The target is a winged helix-turn-helix domain-containing protein from Actinomycetes.

Target sequence: MHLTPTEFDLLLCLAGEPGTVLTRERLLAEVWGWPGASGTRTVDSHVKALRAKIGADRVRTVHGVGYALETGAGR

Starting antibody Fv, with heavy (H:) and light (L:) chains each numbered sequentially: VH: EVQLQQSGAELVRPGASVKLSCTTSGFSVSEFNPHWVKQRPEQGLEWIGRLTIYSGRTKYDPKFQGKATITVDTSSNTAYLHLSSLTSEDTAVYYCDGLIYGSDTAYWGPGTSVTVSS VL: DIVMTQSPSSLTVTTGEKVTMTCKSSQSLSEAEDAPDMLTWYQQKPGQSPKLLIYWASNRASGVPDRFTGSGSGTDFTLSISGVQAEDLAVYYCQNFMHTPNTFGAGTKLELK

Modelled complex:
Amino acid sequence: MHLTPTEFDLLLCLAGEPGTVLTRERLLAEVWGWPGASGTRTVDSHVKALRAKIGADRVRTVHGVGYALETGAGR
Amino acid sequence: EVQLQQSGAELVRPGASVKLSCTTSGFSVSEFNPHWVKQRPEQGLEWIGRLTIYSGRTKYDPKFQGKATITVDTSSNTAYLHLSSLTSEDTAVYYCDGLIYGSDTAYWGPGTSVTVSS
Amino acid sequence: DIVMTQSPSSLTVTTGEKVTMTCKSSQSLSEAEDAPDMLTWYQQKPGQSPKLLIYWASNRASGVPDRFTGSGSGTDFTLSISGVQAEDLAVYYCQNFMHTPNTFGAGTKLELK
């Protein structure tokens, strides 16, 4: 399974604080360097692609807020 | 008034290093991701890299790896570009730019001229 | 590594004419149908810093006149200026924001006859 460089950066960003909800705005700023108000759908489409590669249960959606990497290994 | 201020022109010798500054006015440096851009005389724009303020992570164009280092000092509201081992190819104007968080408006500094001369 | 190709390299026009210039990327600047194309356009007048003109392929930045129109998607993008004015003399750059490095095109220089 190969992650694109952007998908890898997204995973690294989420994994930097496992279990913590990161906002779509923060993810856009962190991964694409764009701290602007528009374009958070770019984050959503990359999370969809990331889930397809690492498993849908590995990334949790917090509706209206953002995403978190699940810490299932420590359960 | 929202603007980016950049340090003054530099005349430096080959092999030296220089540290260029970009100070925020009207907003905090913790409110944007600084990008740095190089423009050689009568040439186009070259993206050097960026720092993301939330994490402190940097990304560089591979051709600037080892040449450029981007840092931020939040206490002085200043972003920096450090250039090492200067050669004549580093003679250029260096711009800082970026967007303020929550805004789709980019701000560009006035540029800092660096001249590498023996 | 992504290549941004702008054409033409220069244009010479008279005031009032319509100008069209292109930017082509070696990779798609959108990764989903409903996600924006992450392309910006900048204007750099002689002796000045660049200014953001268009973001996300088609959105005019604050204060940009209606005569500037960005369009295109995927890999093919266009900047048009309807009714060119003397103040539009500049070099126009596109920049990719989808992929790192965030490469600029080489620019299109707009000159007046």

Every structure and binding outcome here is a computer prediction, and none has been measured.

What happens if we reverse a charge, with E to R at position L:31? The glutamate lies against target H46 and hydrogen-bonds to it.

Prediction: Essentially no change. The arginine forms a salt bridge with target E7 and rests on S45 and H46, while H:R57 loses its bridge to target D9. The exchange may simply balance out. The starting design remains the template, the best design so far and the basis of the next variant.

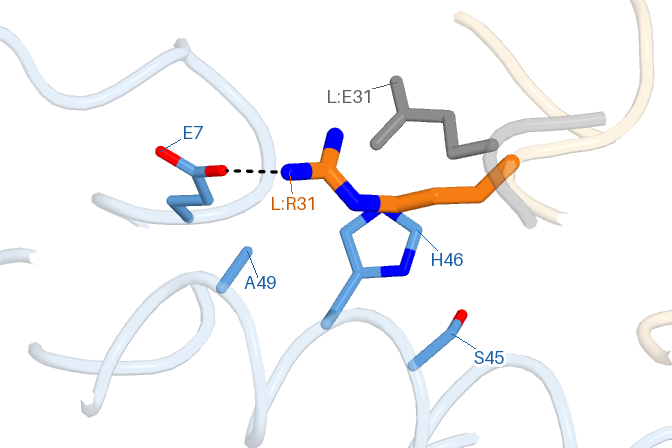
E to R at position L:31, with the old side chain gray, the new one orange, and target E7, S45, H46 and A49 blue. The close-ups each come from a single predicted structure, whose polar contacts are dashed; some don't hold up in repeat predictions, and the text doesn't count them.

What about R to H at position H:50, Y to Q at H:101 and G to W at H:102 together? The arginine hydrogen-bonds to the backbone of target V31 and touches G33. The tyrosine covers target A29 and P35, and the glycine pairs with P35 backbone to backbone.

Prediction: A loss. The variant cannot be placed reliably on the target, so its contacts are unknown. Tryptophan may crowd a spot where glycine fits, but any of the mutations could be responsible.

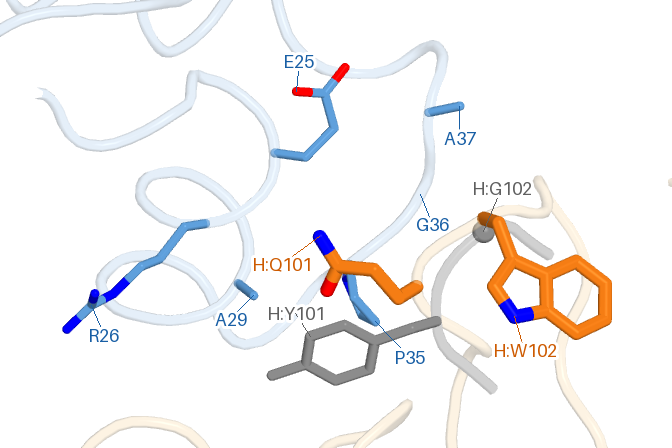
Y to Q at position H:101 and G to W at H:102, with target A29, P35 and G36.

Suppose we try L to F at position H:99 and S to P at H:103? The leucine sits against target W34 and P35, while the serine only grazes the loop from P35 to A37.

Prediction: The pair brings a loss, with no dependable model of the complex. A bulkier ring or a stiffer backbone could distort CDR-H3, though we cannot separate the two.

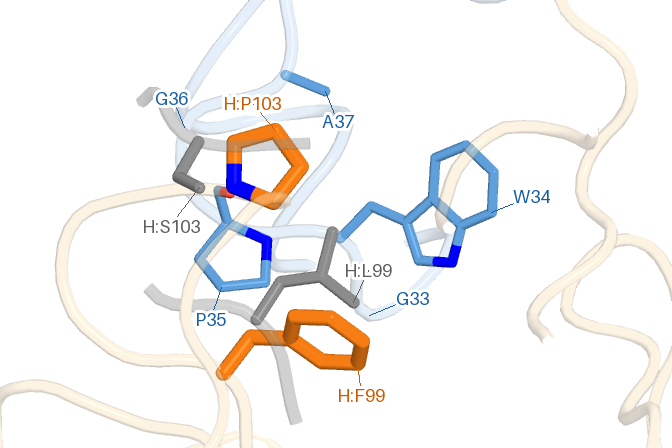
L to F at position H:99 and S to P at H:103, beside target G33 through A37.

Does the length of an acid matter, as in D to E at position H:104? The aspartate contacts target G36 and S38, hydrogen-bonding to the A37 and S38 backbone and the S38 hydroxyl.

Prediction: Binding holds about level. Glutamate keeps those hydrogen bonds, which suggests that the carboxylate matters more than its reach. Elsewhere, the L:M98 backbone gains a bond to target W32, while the bond from L:E31 to H46 and the bridge from H:R57 to D9 disappear. The template keeps aspartate.

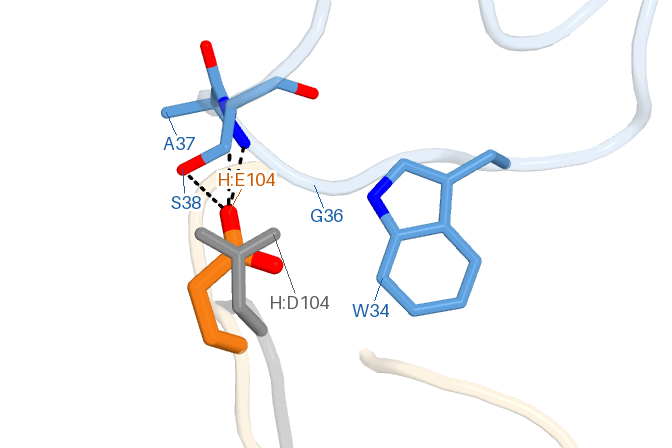
D to E at position H:104, with target W34, G36, A37 and S38.

What does removing a hydroxyl do, with Y to F at position H:54? The tyrosine leans on target R26.

Prediction: Neither a gain nor a loss. Phenylalanine still meets R26 and also reaches target E30, while the bridge from H:R57 to D9 drops out. The hydroxyl appears dispensable, and the template stays as it is.

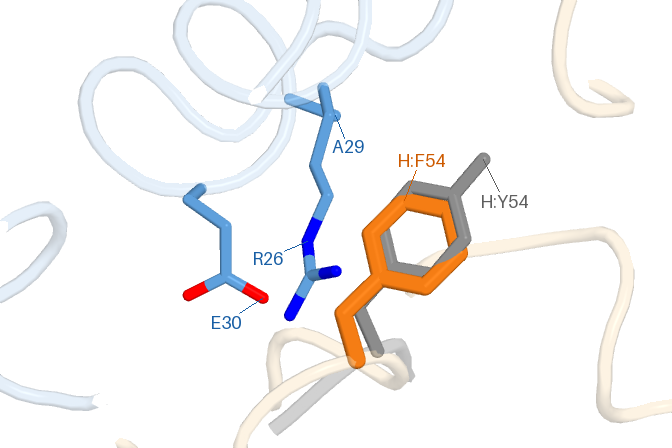
Y to F at position H:54, near target R26, A29 and E30.

How does the light chain respond to P to Q at position L:36 with M to L at L:98? The proline skims target G39 and T42, and the methionine has only faint contact with target T6, W32, T42 and H46.

Prediction: A gain, and this variant becomes the template. L:Q36 settles against target G39, R41 and T42, hydrogen-bonding to both the backbone and the side chain of T42. The L:L98 backbone bonds to target T6. Nearby, L:E31 picks up target T4 and L:H99 meets P5, although H:R57 loses its bridge to D9. Glutamine offers hydrogen-bond donors that proline lacks, a plausible advantage, but the credit belongs to the pair.

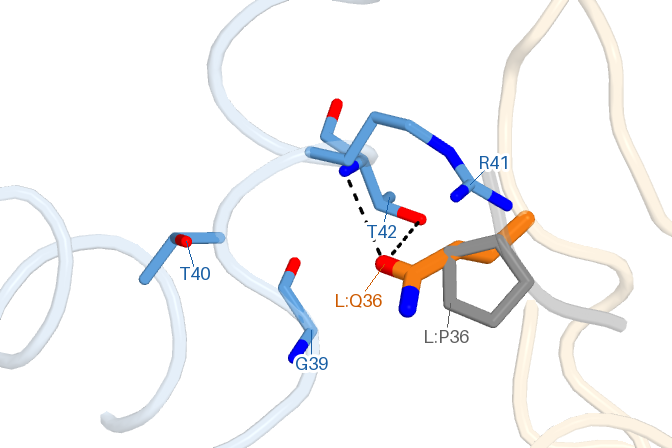
P to Q at position L:36, with target G39, T40, R41 and T42.

What follows from two conservative mutations, Y to F at position H:101 and L to I at L:98? In this template the tyrosine rests on target P35, and the leucine's backbone bonds to target T6.

Prediction: Together they produce a loss. Isoleucine keeps the T6 bond, and phenylalanine touches target A29 and P35. However, H:G102 loses its backbone bond to P35 and H:D104 lets go of target A37. CDR-H3 may sit less well on the target loop, though neither mutation is tested alone.

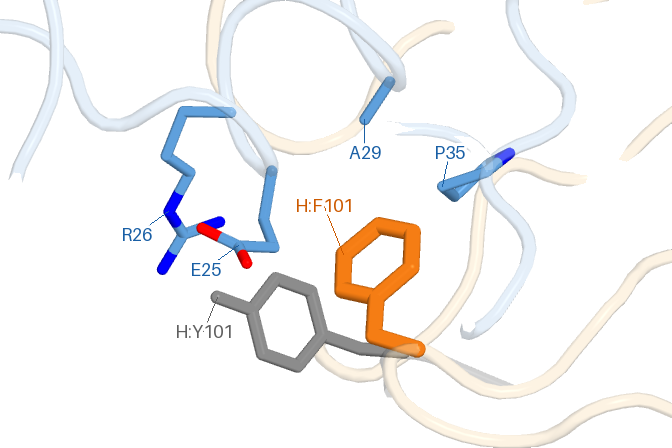
Y to F at position H:101, with target E25, R26, A29 and P35.

What if a ring gives way to a branched chain, with Y to L at position H:54? The tyrosine still lies against target R26.

Prediction: The result is a gain, and leucine joins the template. It also lies against R26, while H:T52 loses its hydrogen bond to target E30, so the contacts do not explain the improvement. Since phenylalanine makes little difference in the earlier template, a smaller aliphatic side chain may fit better beside this helix.

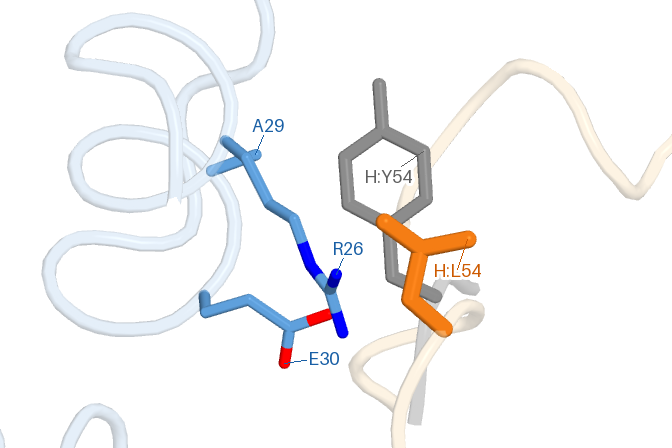
Y to L at position H:54, near target R26, A29 and E30.

And V to I at position H:29? This CDR-H1 valine has no persistent contact with the target.

Prediction: No appreciable change, so valine stays. Isoleucine does not engage the target either. H:D104 and L:W56 each give up some contact with target S38, apparently at little cost.

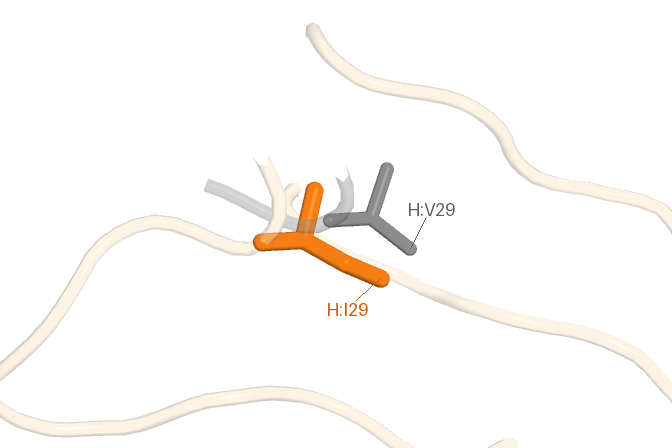
V to I at position H:29, with no target residue close enough to show.

How does Y to L fare at position H:101? Here the tyrosine spans target A29 and P35.

Prediction: This mutation gives a loss. Leucine reaches only P35, H:D104 no longer nestles against target G36 and S38, and L:Q36 loses a bond to the T42 backbone. A new bond from L:H99 to target T6 does not compensate. Every variant that replaces this tyrosine fares worse, so its ring and hydroxyl may both help, although only this variant isolates the position.

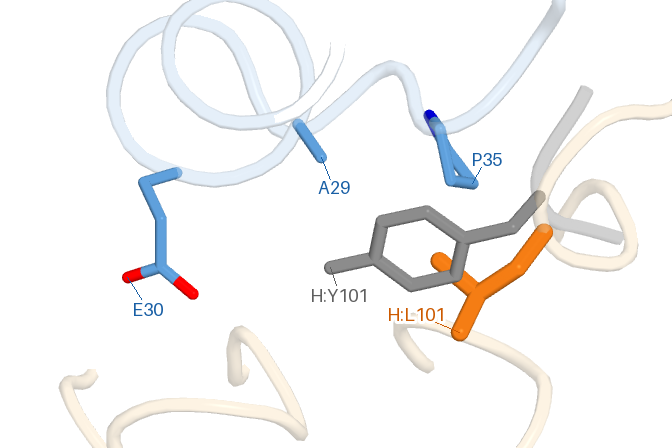
Y to L at position H:101, with target A29, E30 and P35.

What would you expect from A to N at position L:35? The alanine hydrogen-bonds through its backbone to target S45.

Prediction: A large loss, and the antibody's placement becomes uncertain. There may be too little room for an amide where CDR-L1 meets the target helix, but no reliable contacts are available to confirm it.

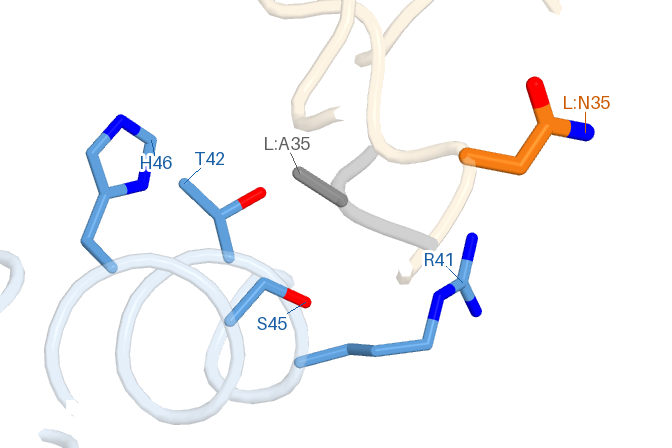
A to N at position L:35, overlaid on the template's pose beside target R41, T42, S45 and H46.

What comes of swapping an amide for a hydrocarbon, with N to L at position H:33? The asparagine hydrogen-bonds to the backbone of target A29.

Prediction: A gain, carried forward in the template. Leucine fits against target A29, G33 and P35, while H:H35 adds contact with G33 and H:R57 bridges to target E30. Alanine, glycine and proline present a largely nonpolar patch, and covering it is probably worth more than the old hydrogen bond.

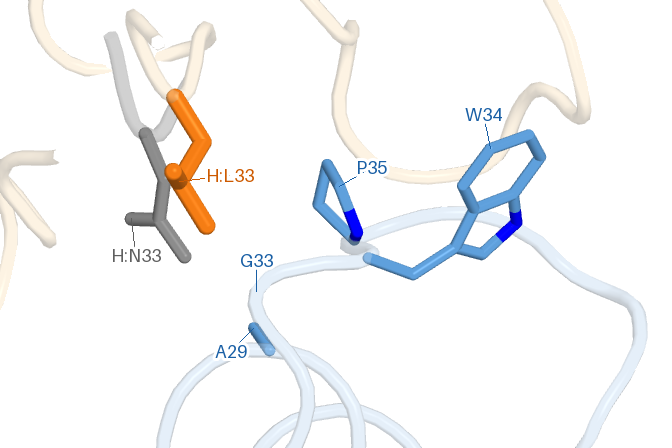
N to L at position H:33, with target A29, G33, W34 and P35.

Suppose CDR-L1 takes A to S at position L:32, Q to E at L:36 and M to H at L:38? The alanine touches target S45 and H46. The glutamine contacts target G39 and R41 and bonds to T42, and the methionine lies on target W32 and T42.

Prediction: The loss is large. Serine barely reaches S45, yet glutamate forms a salt bridge with R41 and bonds to the target backbone from T40 to T42, and histidine adds a bond to T42. The heavy chain gains contacts at H:L54 but loses links from H:R50 and H:R57 to target E30. Stripping water from the new polar groups may cost more than their bonds repay, though no single mutation can be blamed.

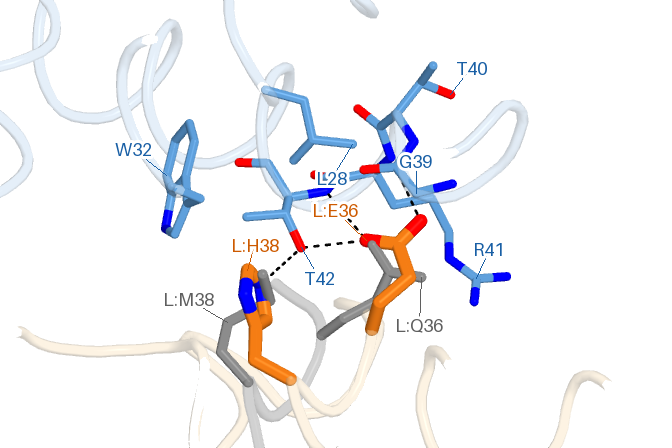
Q to E at position L:36 and M to H at L:38, with target W32 and G39 through T42.

What about T to D at position H:52, L to G at H:99 and D to G at L:34? The threonine touches target E30, the leucine meets target W34 and P35, and the aspartate's backbone bonds to target R41.

Prediction: The combination yields a gain and becomes the template. The contacts explain it poorly: H:D52 sits near the like charge of E30, both glycines only brush the target, and L:T40 leaves W34. On the other hand, the L:A35 backbone bonds to target S45, and L:E31 is no longer close to the acidic target E7. Glycine may let the loops relax, but the individual contributions are unknown.

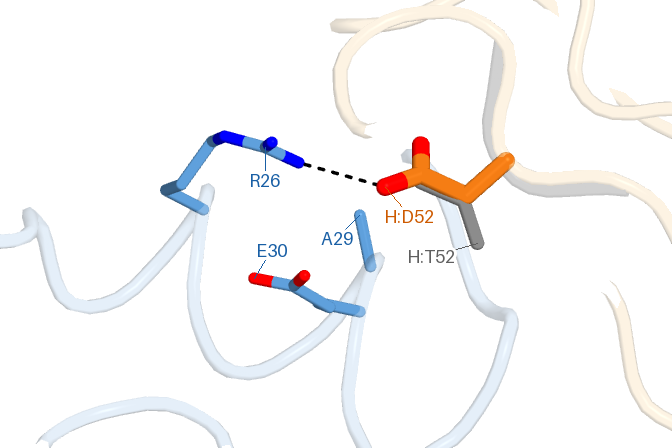
T to D at position H:52, near target R26, A29 and E30.

What then of D to S at position H:52? The aspartate's negative charge lies close to that of target E30.

Prediction: A large loss follows. Serine touches E30 and bonds to its backbone, and H:L54 also engages E30. Yet H:R57 loses its salt bridge to E30, H:Y101 leaves target P35, and L:A32 leaves target S45. Aspartate may help hold H:R57 in place, although that bridge can also form with threonine at H:52, so the explanation is tentative.

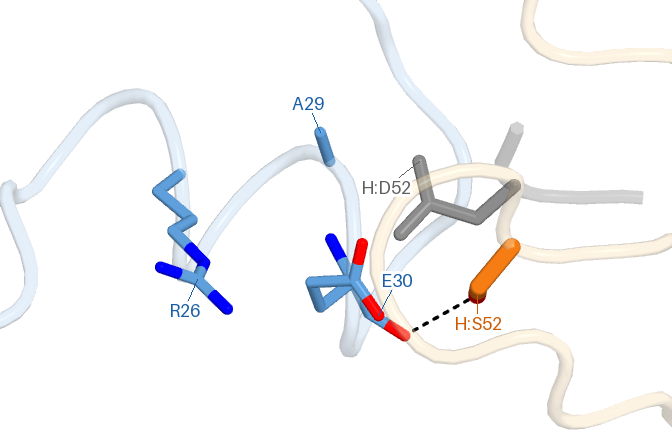
D to S at position H:52, near target R26, A29 and E30.

How does D to K at position H:104 play out? The aspartate lies along target G36 and S38, bonding to the side chains of W34 and S38 and the backbone of A37 and S38.

Prediction: The variant suffers a large loss. Lysine finds no lasting contact with the target. This loop presumably needs a hydrogen-bond acceptor, which aspartate and glutamate both supply and lysine's side chain cannot.

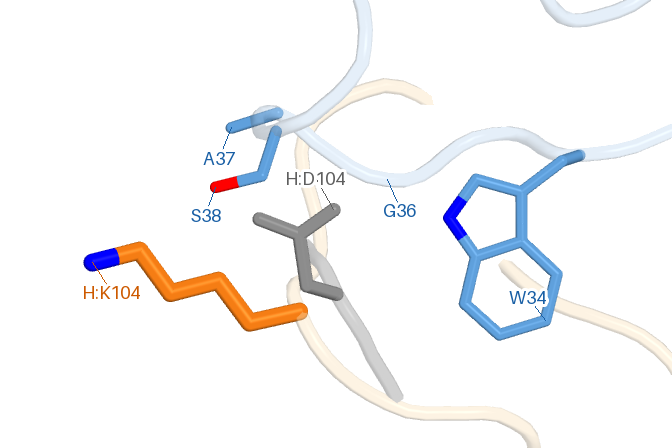
D to K at position H:104, with target W34, G36, A37 and S38.

What do we get from R to Q at position H:50, G to A at H:99 and E to L at L:33? The arginine bonds to the backbone of target E30 and V31 and lies on G33. The glycine just skims target P35, and the glutamate's backbone bonds to target S45.

Prediction: A large loss, with no trustworthy arrangement of the complex. Both variants that remove H:R50 lose ground, hinting that its hold on the target backbone matters, but each carries other mutations.

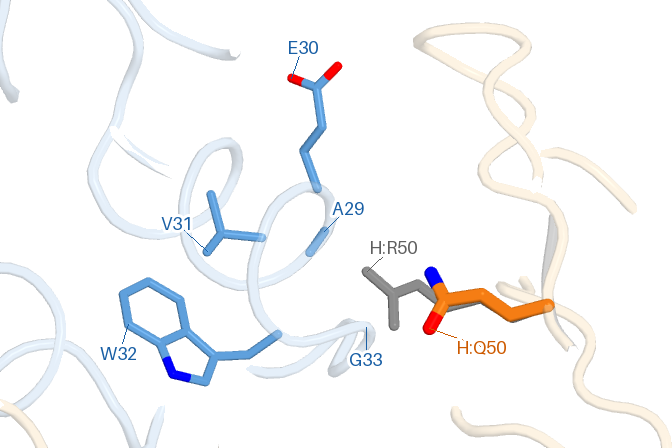
R to Q at position H:50, overlaid on the template's pose beside target A29 through G33.

The best design is the standing template, a large predicted gain over the start. It carries N to L at position H:33, T to D at H:52, Y to L at H:54, L to G at H:99, D to G at L:34, P to Q at L:36 and M to L at L:98.

Its sequence: VH: EVQLQQSGAELVRPGASVKLSCTTSGFSVSEFLPHWVKQRPEQGLEWIGRLDILSGRTKYDPKFQGKATITVDTSSNTAYLHLSSLTSEDTAVYYCDGGIYGSDTAYWGPGTSVTVSS VL: DIVMTQSPSSLTVTTGEKVTMTCKSSQSLSEAEGAQDMLTWYQQKPGQSPKLLIYWASNRASGVPDRFTGSGSGTDFTLSISGVQAEDLAVYYCQNFLHTPNTFGAGTKLELK

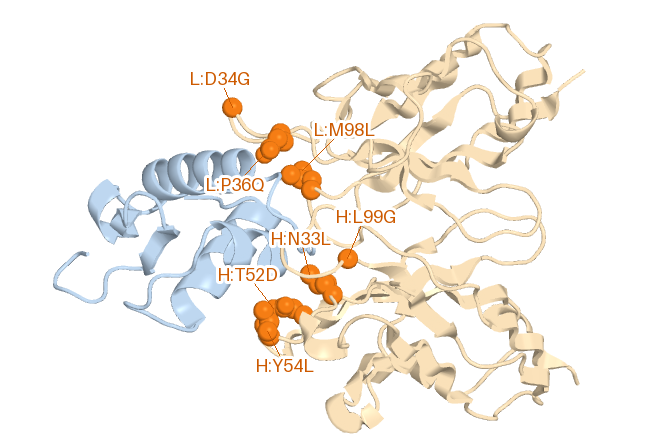
The whole final complex, with the target pale blue, the binder pale orange and the mutated side chains as orange spheres.

So what does this target want? The predictions favor a binder that surrounds the target loop from G33 to S38. That means an acid at H:104, tyrosine at H:101, backbone bonds from H:G102 and H:S103, and a nonpolar leucine at H:33. The aromatic L:Y55, L:W56 and L:F97 meet target W34, though no variant tests them.

Around target E30, the favored arrangement has arginines at H:50 and H:57, aspartate at H:52 and leucine at H:54. Along the target helix from T40 to H46, it has alanines at L:32 and L:35, glutamine at L:36 and methionine at L:38. The glutamine, L:L98 and the glycines at H:99 and L:34 are supported only in combination with other mutations.

The predictions argue against lysine at H:104, serine at H:52, asparagine at L:35, replacing H:Y101, and making several CDR-L1 contacts more polar at once, even when that adds hydrogen bonds.